# Minibinder variants against the Eggerthellaceae manganese transport regulator

The target was the manganese transport regulator from Eggerthellaceae.

Target sequence: MGGRESSEDYLEAILVIRRLRGSCRNVDIAERMGVAKPSVTKALGNLARRGLAEVVGRDVRLTEEGGRLAEATLDKHRFFERLLVESGVDAETASAEACRMEHCLSEDSYRRFAAYLGSRRDEGDGG

Starting binder: SREEMERLNEMLDFIAEKFPGFQELIIDLEGLDSDEMISILKGLEEGEDEEELYERLRKLINDFKEEVGMDGITEEDIKEVFEVMKEFVREN

Folding the sequences together gives this model.
């Protein structure tokens, strides 16, 4: 990992921006992620070479594979965010910490952790 | 200013239309310092020395390429971008 923001963070940002605005420019990504435009340029170049994002005109778009990765990352974010809010963490803090948490687990560990928590919540609520 | 940014965006759209398959060029141009690009554009509109404006563009792009560690934009590409910028000014 070369930087603090992973390629997954950029893919998630692109997905969310496009859902909110219908389009996505370099500056939109920079503003949303709190990073400088040169950092976004470097990330977009990397994503494009990996076949995860593309630029059409000046519009940043996700490829089919990039979209799948972006969706998976957003799902993890929402999972951790919900758990933090349910634990009493305020929404703003929960969102920021969920963003960091989504990178702490391997996919296998995340899947197992999420399944475990789902079964315990069902037992507790049912109880 | 808002008007200056709109003018810059119009020029960038014009350039993107001339190089539709060159994603690295467009990505780099989008990342360049807006104030300097606006200054170069205004210089072209006011008839300033074209060789000086070209050197400013060349320096801007090459400094940016060093900063981000990207390549794939050649000196010939920079010359073509400059010619397209001049074309934009003549047509708009």
């Amino acid at each position: 990992m070369g930087g603090r923001e992973s390629s997954e963070d950029y893919l998630e940002a692109i997905l969310v921006i496009r859902r909110l605005r219908g389009s996505c420019r370099n500056v939109d990504i920079a503003e949303r992620m709190g990073v400088a435009k040169p950092s976004v340029t470097k990330a977009l170049g990397n994503l494009a070479r990996r076949g995860l994002a593309e630029v059409v005109g000046r519009d940043v778009r996700l490829t089919e594979e990039g979209g799948r990765l972006a969706e998976a990352t957003l799902d993890k974010h929402r999972f951790f965010e919900r758990l933090l809010v349910e634990s009493g963490v305020d929404a703003e803090t929960a969102s920021a910490e969920a963003c960091r948490m989504e990178h702490c687990l391997s996919e296998d560990s995340y899947r197992r952790f999420a399944a475990y928590l789902g079964s315990r919540r069902d037992e507790g609520d049912g109880g | 200013s808002r008007e200056e940014m709109e003018r810059l965006n119009e020029m960038l759209d014009f350039i993107a239309e001339k190089f539709p398959g060159f994603q690295e060029l467009i990505i780099d141009l989008e990342g360049l310092d807006s104030d300097e690009m606006i200054s170069i554009l205004k210089g072209l509109e006011e008839g300033e020395d074209e060789e000086e404006l070209y050197e400013r563009l060349r320096k801007l792009i090459n400094d940016f390429k060093e900063e981000v560690g990207m390549d794939g934009i050649t000196e010939e590409d920079i010359k073509e971008v400059f010619e397209v910028m001049k074309e934009f000014v003549r047509e708009n």

All structures and outcomes here are model predictions, untested by experiment.

## 1. D13E, Q23S, E30Y

This variant was predicted to bind far less tightly than the starting design, the first reference. Binder Asp13 and Glu30 had both formed salt bridges with target Arg58, and binder Gln23 had hydrogen-bonded to the backbone of target Val55. Tyrosine removed a charge and serine shortened the reach, but no reliable complex emerged to show which mutation mattered.

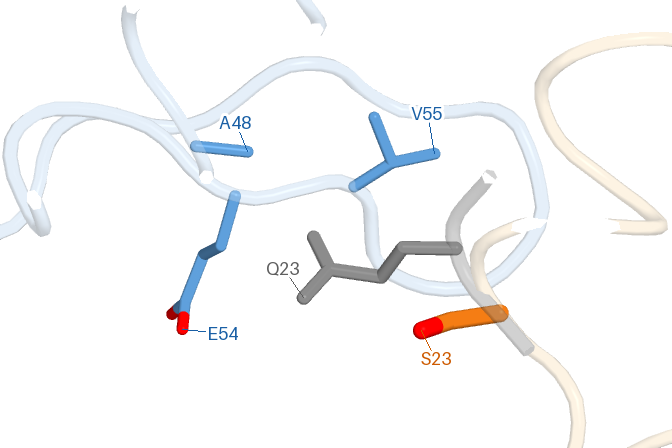
Q23S overlaid on the reference pose near target Ala48, Glu54 and Val55, with the old side chain gray, the new one orange and target residues blue. Each close-up shows one of several predicted models, with close polar atoms joined by dashes; the description keeps to bonds found in a majority of the models.

## 2. E30Q, G31P, V68N

Introduced together, these mutations were a large setback for predicted binding, and the pose became uncertain. Glutamine could not keep binder Glu30's salt bridge to target Arg58, proline may have strained helix 2, and asparagine put a polar group where binder Val68 had rested on target Pro38.

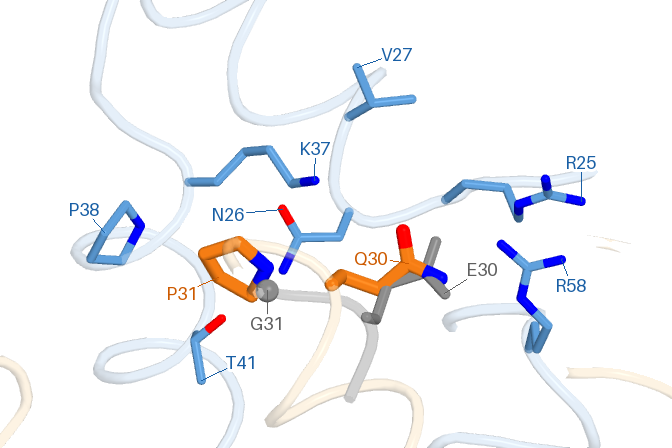
E30Q and G31P overlaid on the reference pose near target Asn26, Lys37, Thr41 and Arg58.

## 3. A16T, I26T, F64M

With these mutations, the binder's modelled engagement was impaired. Binder Ala16 had lain against target Gly57 and Arg58, Ile26 against target Val55 and Arg58, and Phe64 against target Pro38 and Thr41. The threonines may have been too polar for these contacts, though no dependable pose was available to check.

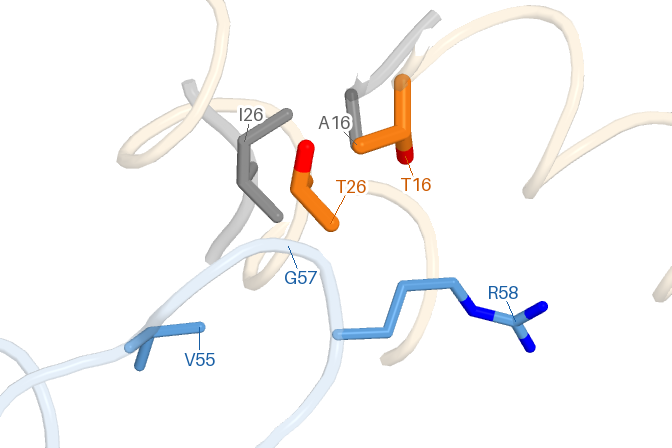
I26T and A16T beside target Val55, Gly57 and Arg58.

## 4. D13Q

The D13Q variant engaged the target far less strongly than the reference in the prediction, and its placement was unresolved. Asp13, in binder helix 1, had paired with target Arg58. Glutamine is longer and neutral, so this single mutation suggested that the short acidic side chain was an anchor.

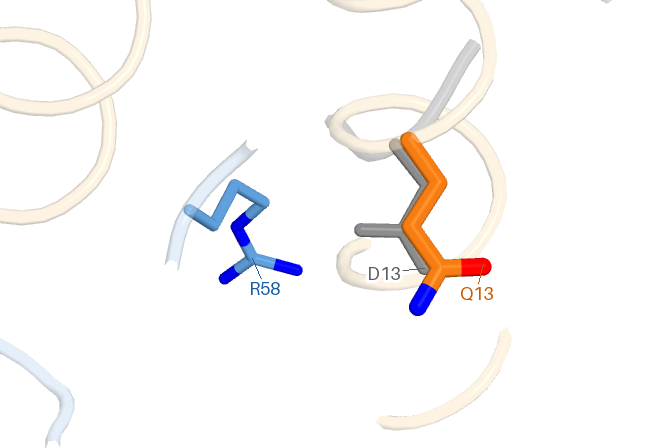
D13Q overlaid on the reference pose beside target Arg58.

## 5. E30Q, E67I

Against the reference, this pair was computed to be far worse, with no trustworthy pose. Binder Glu30 lost the charge that had paired with target Arg58, while Glu67, which had touched target Pro38, became branched and nonpolar. Since variant 2 shared E30Q, the lost charge was a plausible but unproven cause.

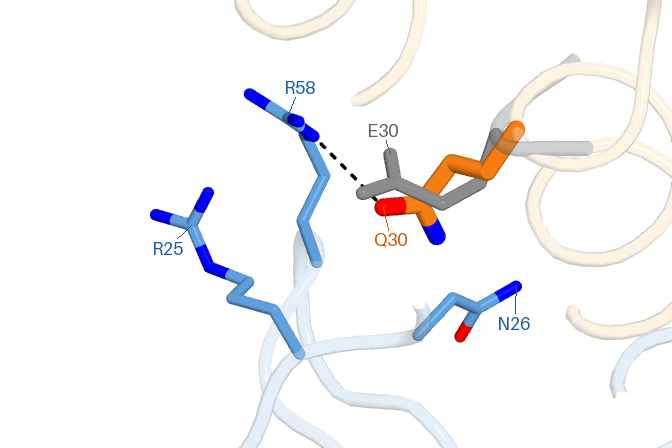
E30Q beside target Arg25, Asn26 and Arg58.

## 6. M70F, G72S

Taken together, these mutations may well tighten binding, according to the model. Met70, in a binder loop, had only grazed target Thr41 and Gly45, and neither Phe70 nor Ser72 made a consistent target contact. The contacts therefore did not explain the gain. Both mutations entered the new reference.

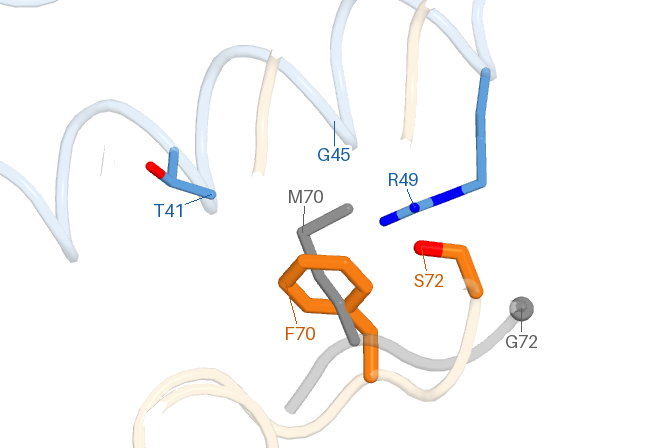
M70F and G72S with target Thr41, Gly45 and Arg49.

## 7. L12R

Introduced into this binder, L12R was a major setback for predicted binding and left the pose in doubt. Leu12, in binder helix 1, had packed against target Arg58. The new arginine probably replaced that nonpolar support with repulsion between like charges.

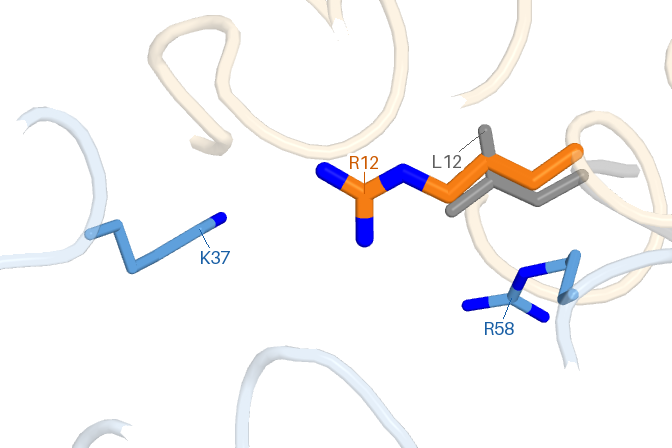
L12R beside target Lys37 and Arg58.

## 8. I26L

When the binder took on I26L, its expected engagement was impaired. In the reference, Ile26 in binder helix 2 leaned on target Arg58, whereas Leu26 contacted target Val55 instead. The two side chains are equally large and similarly hydrophobic, so branching shape appeared to matter here.

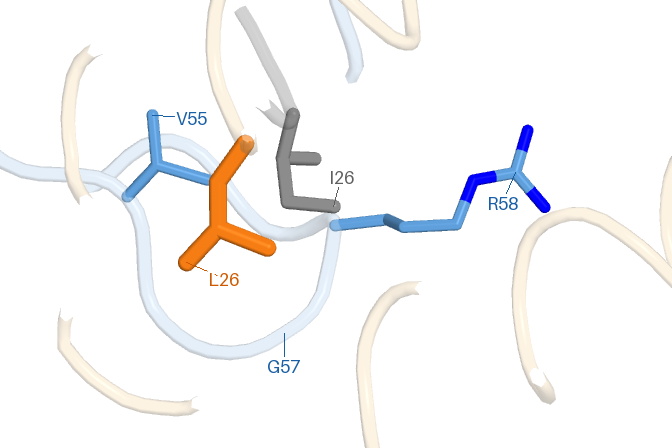
I26L beside target Val55, Gly57 and Arg58.

## 9. S34T, F64L, E66K

This variant was modelled as engaging the target much less strongly than the reference, without a credible pose. Binder Ser34 had hydrogen-bonded to target Lys37, binder Phe64 had covered target Pro38 and Thr41, and binder Glu66 had no lasting contact. The added methyl, smaller hydrophobe and reversed charge could not be judged separately.

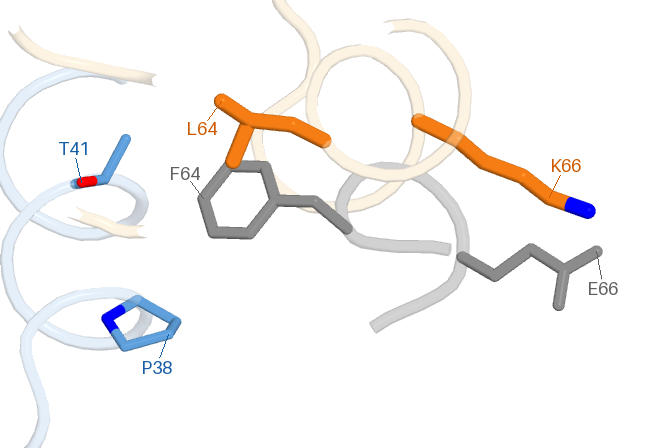
F64L and E66K with target Pro38 and Thr41.

## 10. K18P, Q23F

Compared with the reference, this pair came out far worse in the prediction, and docking was uncertain. Phenylalanine could not reproduce binder Gln23's side-chain hydrogen bond to the backbone of target Val55. Binder Lys18 had no regular target contact, but proline there may have disrupted helix 1.

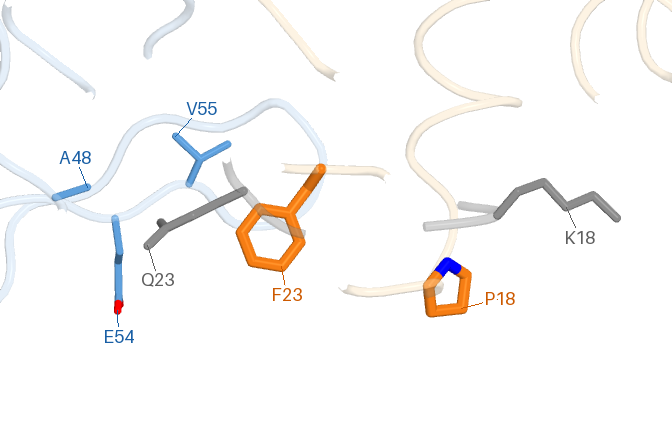
Q23F and K18P overlaid on the reference pose, with target Ala48, Glu54 and Val55.

## 11. F64L

Taken alone, the F64L variant may well bind more tightly than the reference, the model suggested. Leu64, in binder helix 4, kept the contact with target Pro38 but gave up target Thr41, while binder Phe70 gained packing against target Arg49. The smaller side chain perhaps let the neighbouring loop settle closer.

This became the reference. It also implied that variant 9 had suffered from its other mutations or from the combination.

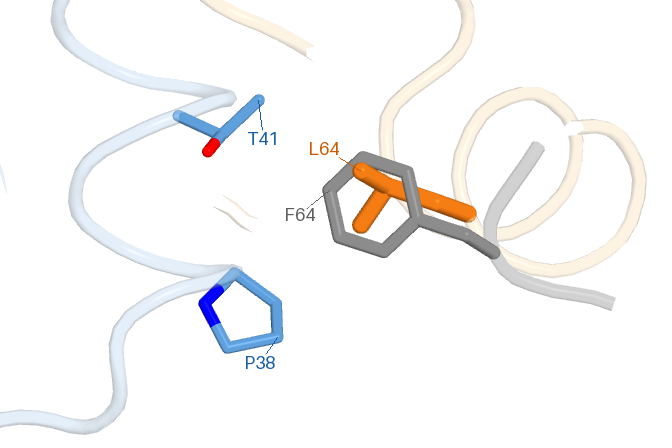
F64L beside target Pro38 and Thr41.

## 12. D13Q

Introduced into the updated binder, D13Q was again a large setback for computed binding, with no reliable pose. Binder Asp13 had by now formed salt bridges with both target Arg25 and Arg58. A neutral amide presumably could not hold this positively charged pair.

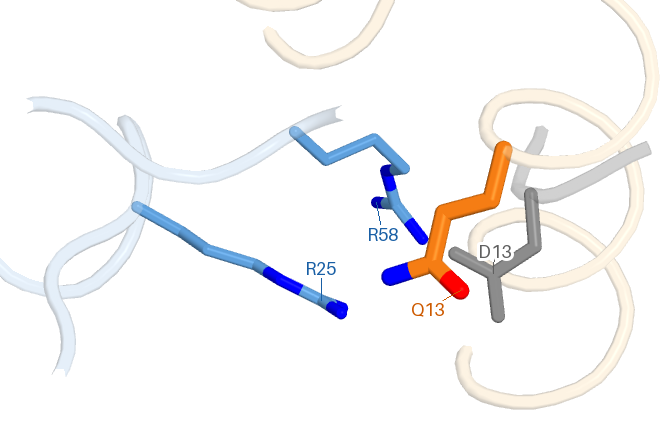
D13Q overlaid on the reference pose beside target Arg25 and Arg58.

## 13. N9F, Q23E, S34N

With these mutations, predicted engagement was severely impaired and the binder's position was unclear. Binder Asn9 had hydrogen-bonded to target Arg58, Gln23 to the backbone of target Val55, and Ser34 to target Lys37. Phenylalanine lacks a polar group, glutamate cannot donate a hydrogen bond, and asparagine is longer than serine. Any of these could have contributed.

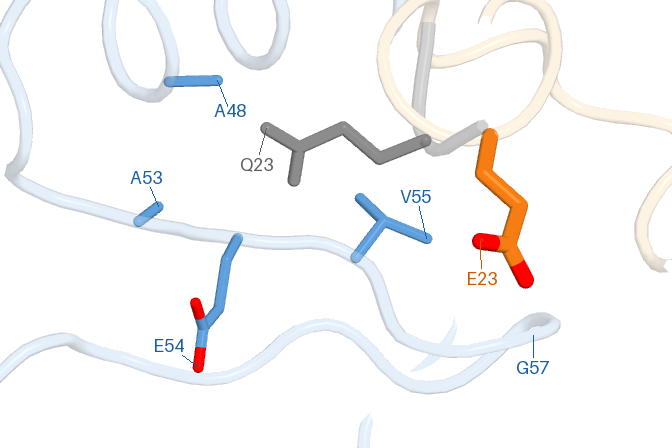
Q23E beside target Ala53, Glu54 and Val55.

## 14. F14Y

The F14Y variant was predicted to engage the target about as strongly as the reference did. Neither ring at this position in binder helix 1 made a steady target contact, so the extra hydroxyl apparently had little to offer. Phe14 was retained.

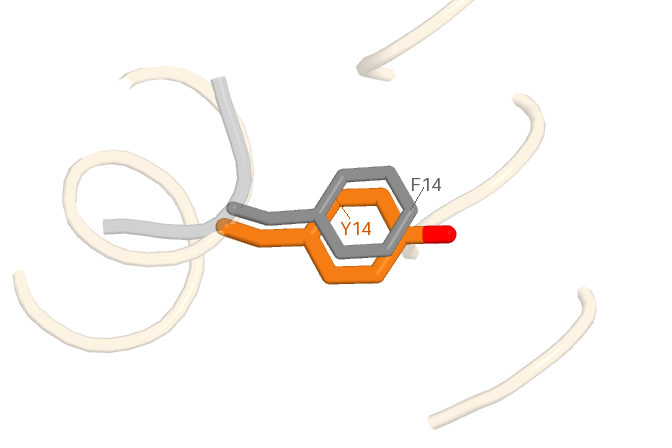
F14Y, with no target residue close enough to be drawn.

## 15. S34F, V68H, F70E

Set against the reference, this variant was computed to be far worse and had no convincing pose. Binder Val68 had packed against target Pro38, Thr41 and Lys42, and binder Phe70 against target Thr41, Gly45 and Arg49. Polar replacements may have suited this helix face poorly, while phenylalanine also removed binder Ser34's hydroxyl, the partner of target Lys37.

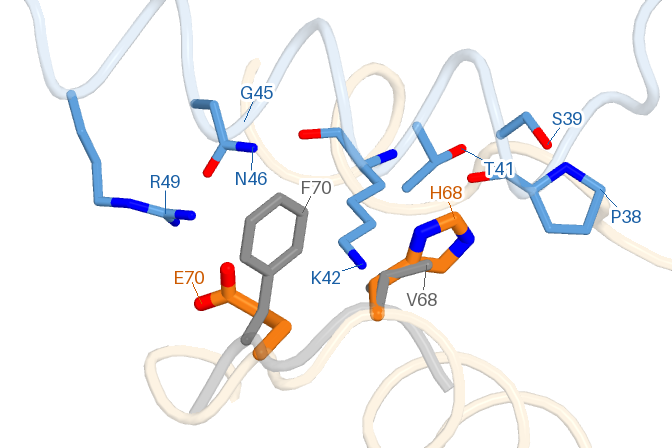
V68H and F70E overlaid on the reference pose near target Pro38, Thr41, Lys42, Gly45 and Arg49.

## 16. N9D

On its own, N9D was expected to bind about as tightly as the reference. Binder residue 9 kept its backbone hydrogen bond to target Arg58, and its side-chain hydrogen bond became a salt bridge. With binder Asp13 and Glu30 already pairing with that arginine, another acid probably added little. Asn9 stayed.

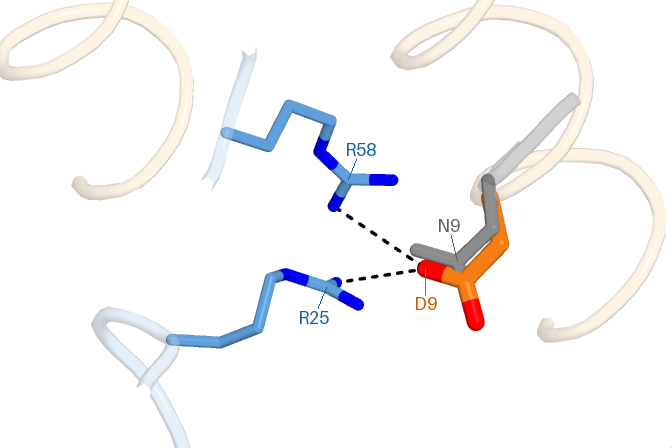
N9D beside target Arg25 and Arg58.

## 17. E30Q, E67A, F70L

Introduced together, these mutations were a major setback for modelled binding, leaving the pose undetermined. Binder Glu30 again lost its charge opposite target Arg58. Smaller side chains also replaced binder Glu67, on target Pro38, and binder Phe70, on target Thr41, Gly45 and Arg49. Every variant carrying E30Q had fared badly, although it was never tried alone.

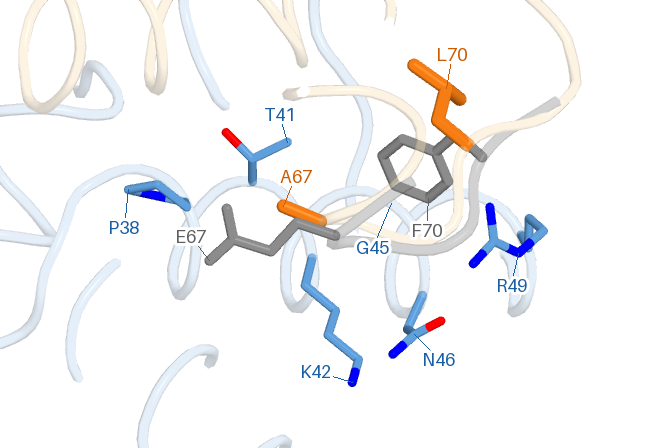
F70L and E67A overlaid on the reference pose near target Pro38, Thr41, Gly45 and Arg49.

## 18. D28L, E36K, E66K

When the binder took on these mutations, its predicted engagement was enhanced. Binder Leu28 only brushed target Thr41, as Asp28 had, and neither new lysine made a consistent contact. Elsewhere, binder Glu24 gained a salt bridge with target Arg49. The binder lost Gln23's packing on target Val55, Ser34's hydrogen bond to target Lys37 and Phe70's packing on target Arg49.

The effect seemed indirect and could not be assigned to one mutation. All three were carried forward.

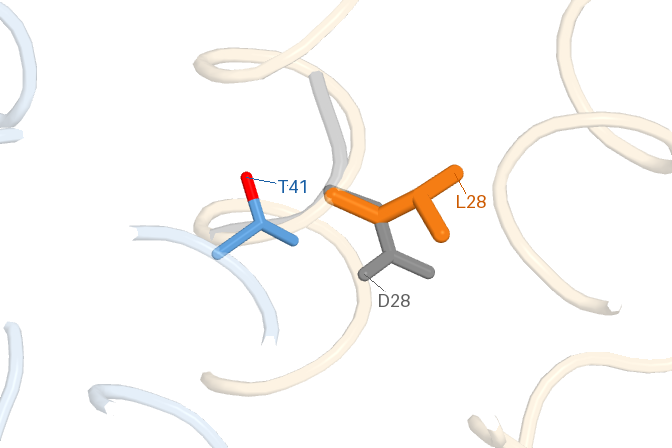
D28L beside target Thr41.

## Final design

Variant 18 was the best overall, combining D28L, E36K, F64L, E66K, M70F and G72S. It was predicted to bind far better than the starting design, with a confidently modelled interface.

Final binder: SREEMERLNEMLDFIAEKFPGFQELIILLEGLDSDKMISILKGLEEGEDEEELYERLRKLINDLKKEVGFDSITEEDIKEVFEVMKEFVREN

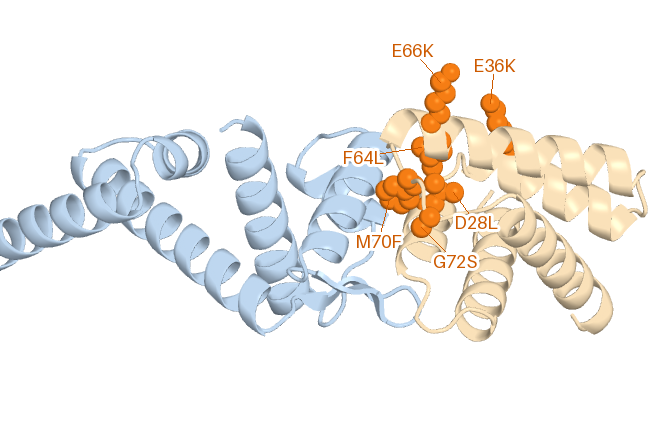
The final complex, with the target pale blue, the binder pale orange and side chains that differ from the start as orange spheres.

## What the predictions favored

The predictions favored acidic and polar partners around target Arg58. Binder Asp13 and Glu30 formed salt bridges to it, and Glu30 also paired with target Arg25. Asparagine or aspartate served at binder position 9, while Leu12 and Ile26 supplied nonpolar packing.

Along the neighbouring target strand, binder Ala16 sat against Gly57 and binder Gln23 hydrogen-bonded to the Val55 backbone. Binder Ile27, never varied, bridged target Thr41, Leu44 and Val55.

The target helix running through Pro38 to Gly45 was met mostly by hydrophobic side chains: binder Leu64, preferred over phenylalanine, along with Val68 and Phe70. At its edges, binder Glu67 touched target Pro38, the backbone of binder Leu32 bonded to target Lys37, and binder Glu24 paired with target Arg49.

The clearest things to avoid in the binder were glutamine at 13, arginine at 12 and leucine at 26. Combined mutations gave weaker evidence against neutralizing Glu30, replacing Gln23 or Ser34, placing polar residues at 68 or 70, and putting proline in the helices.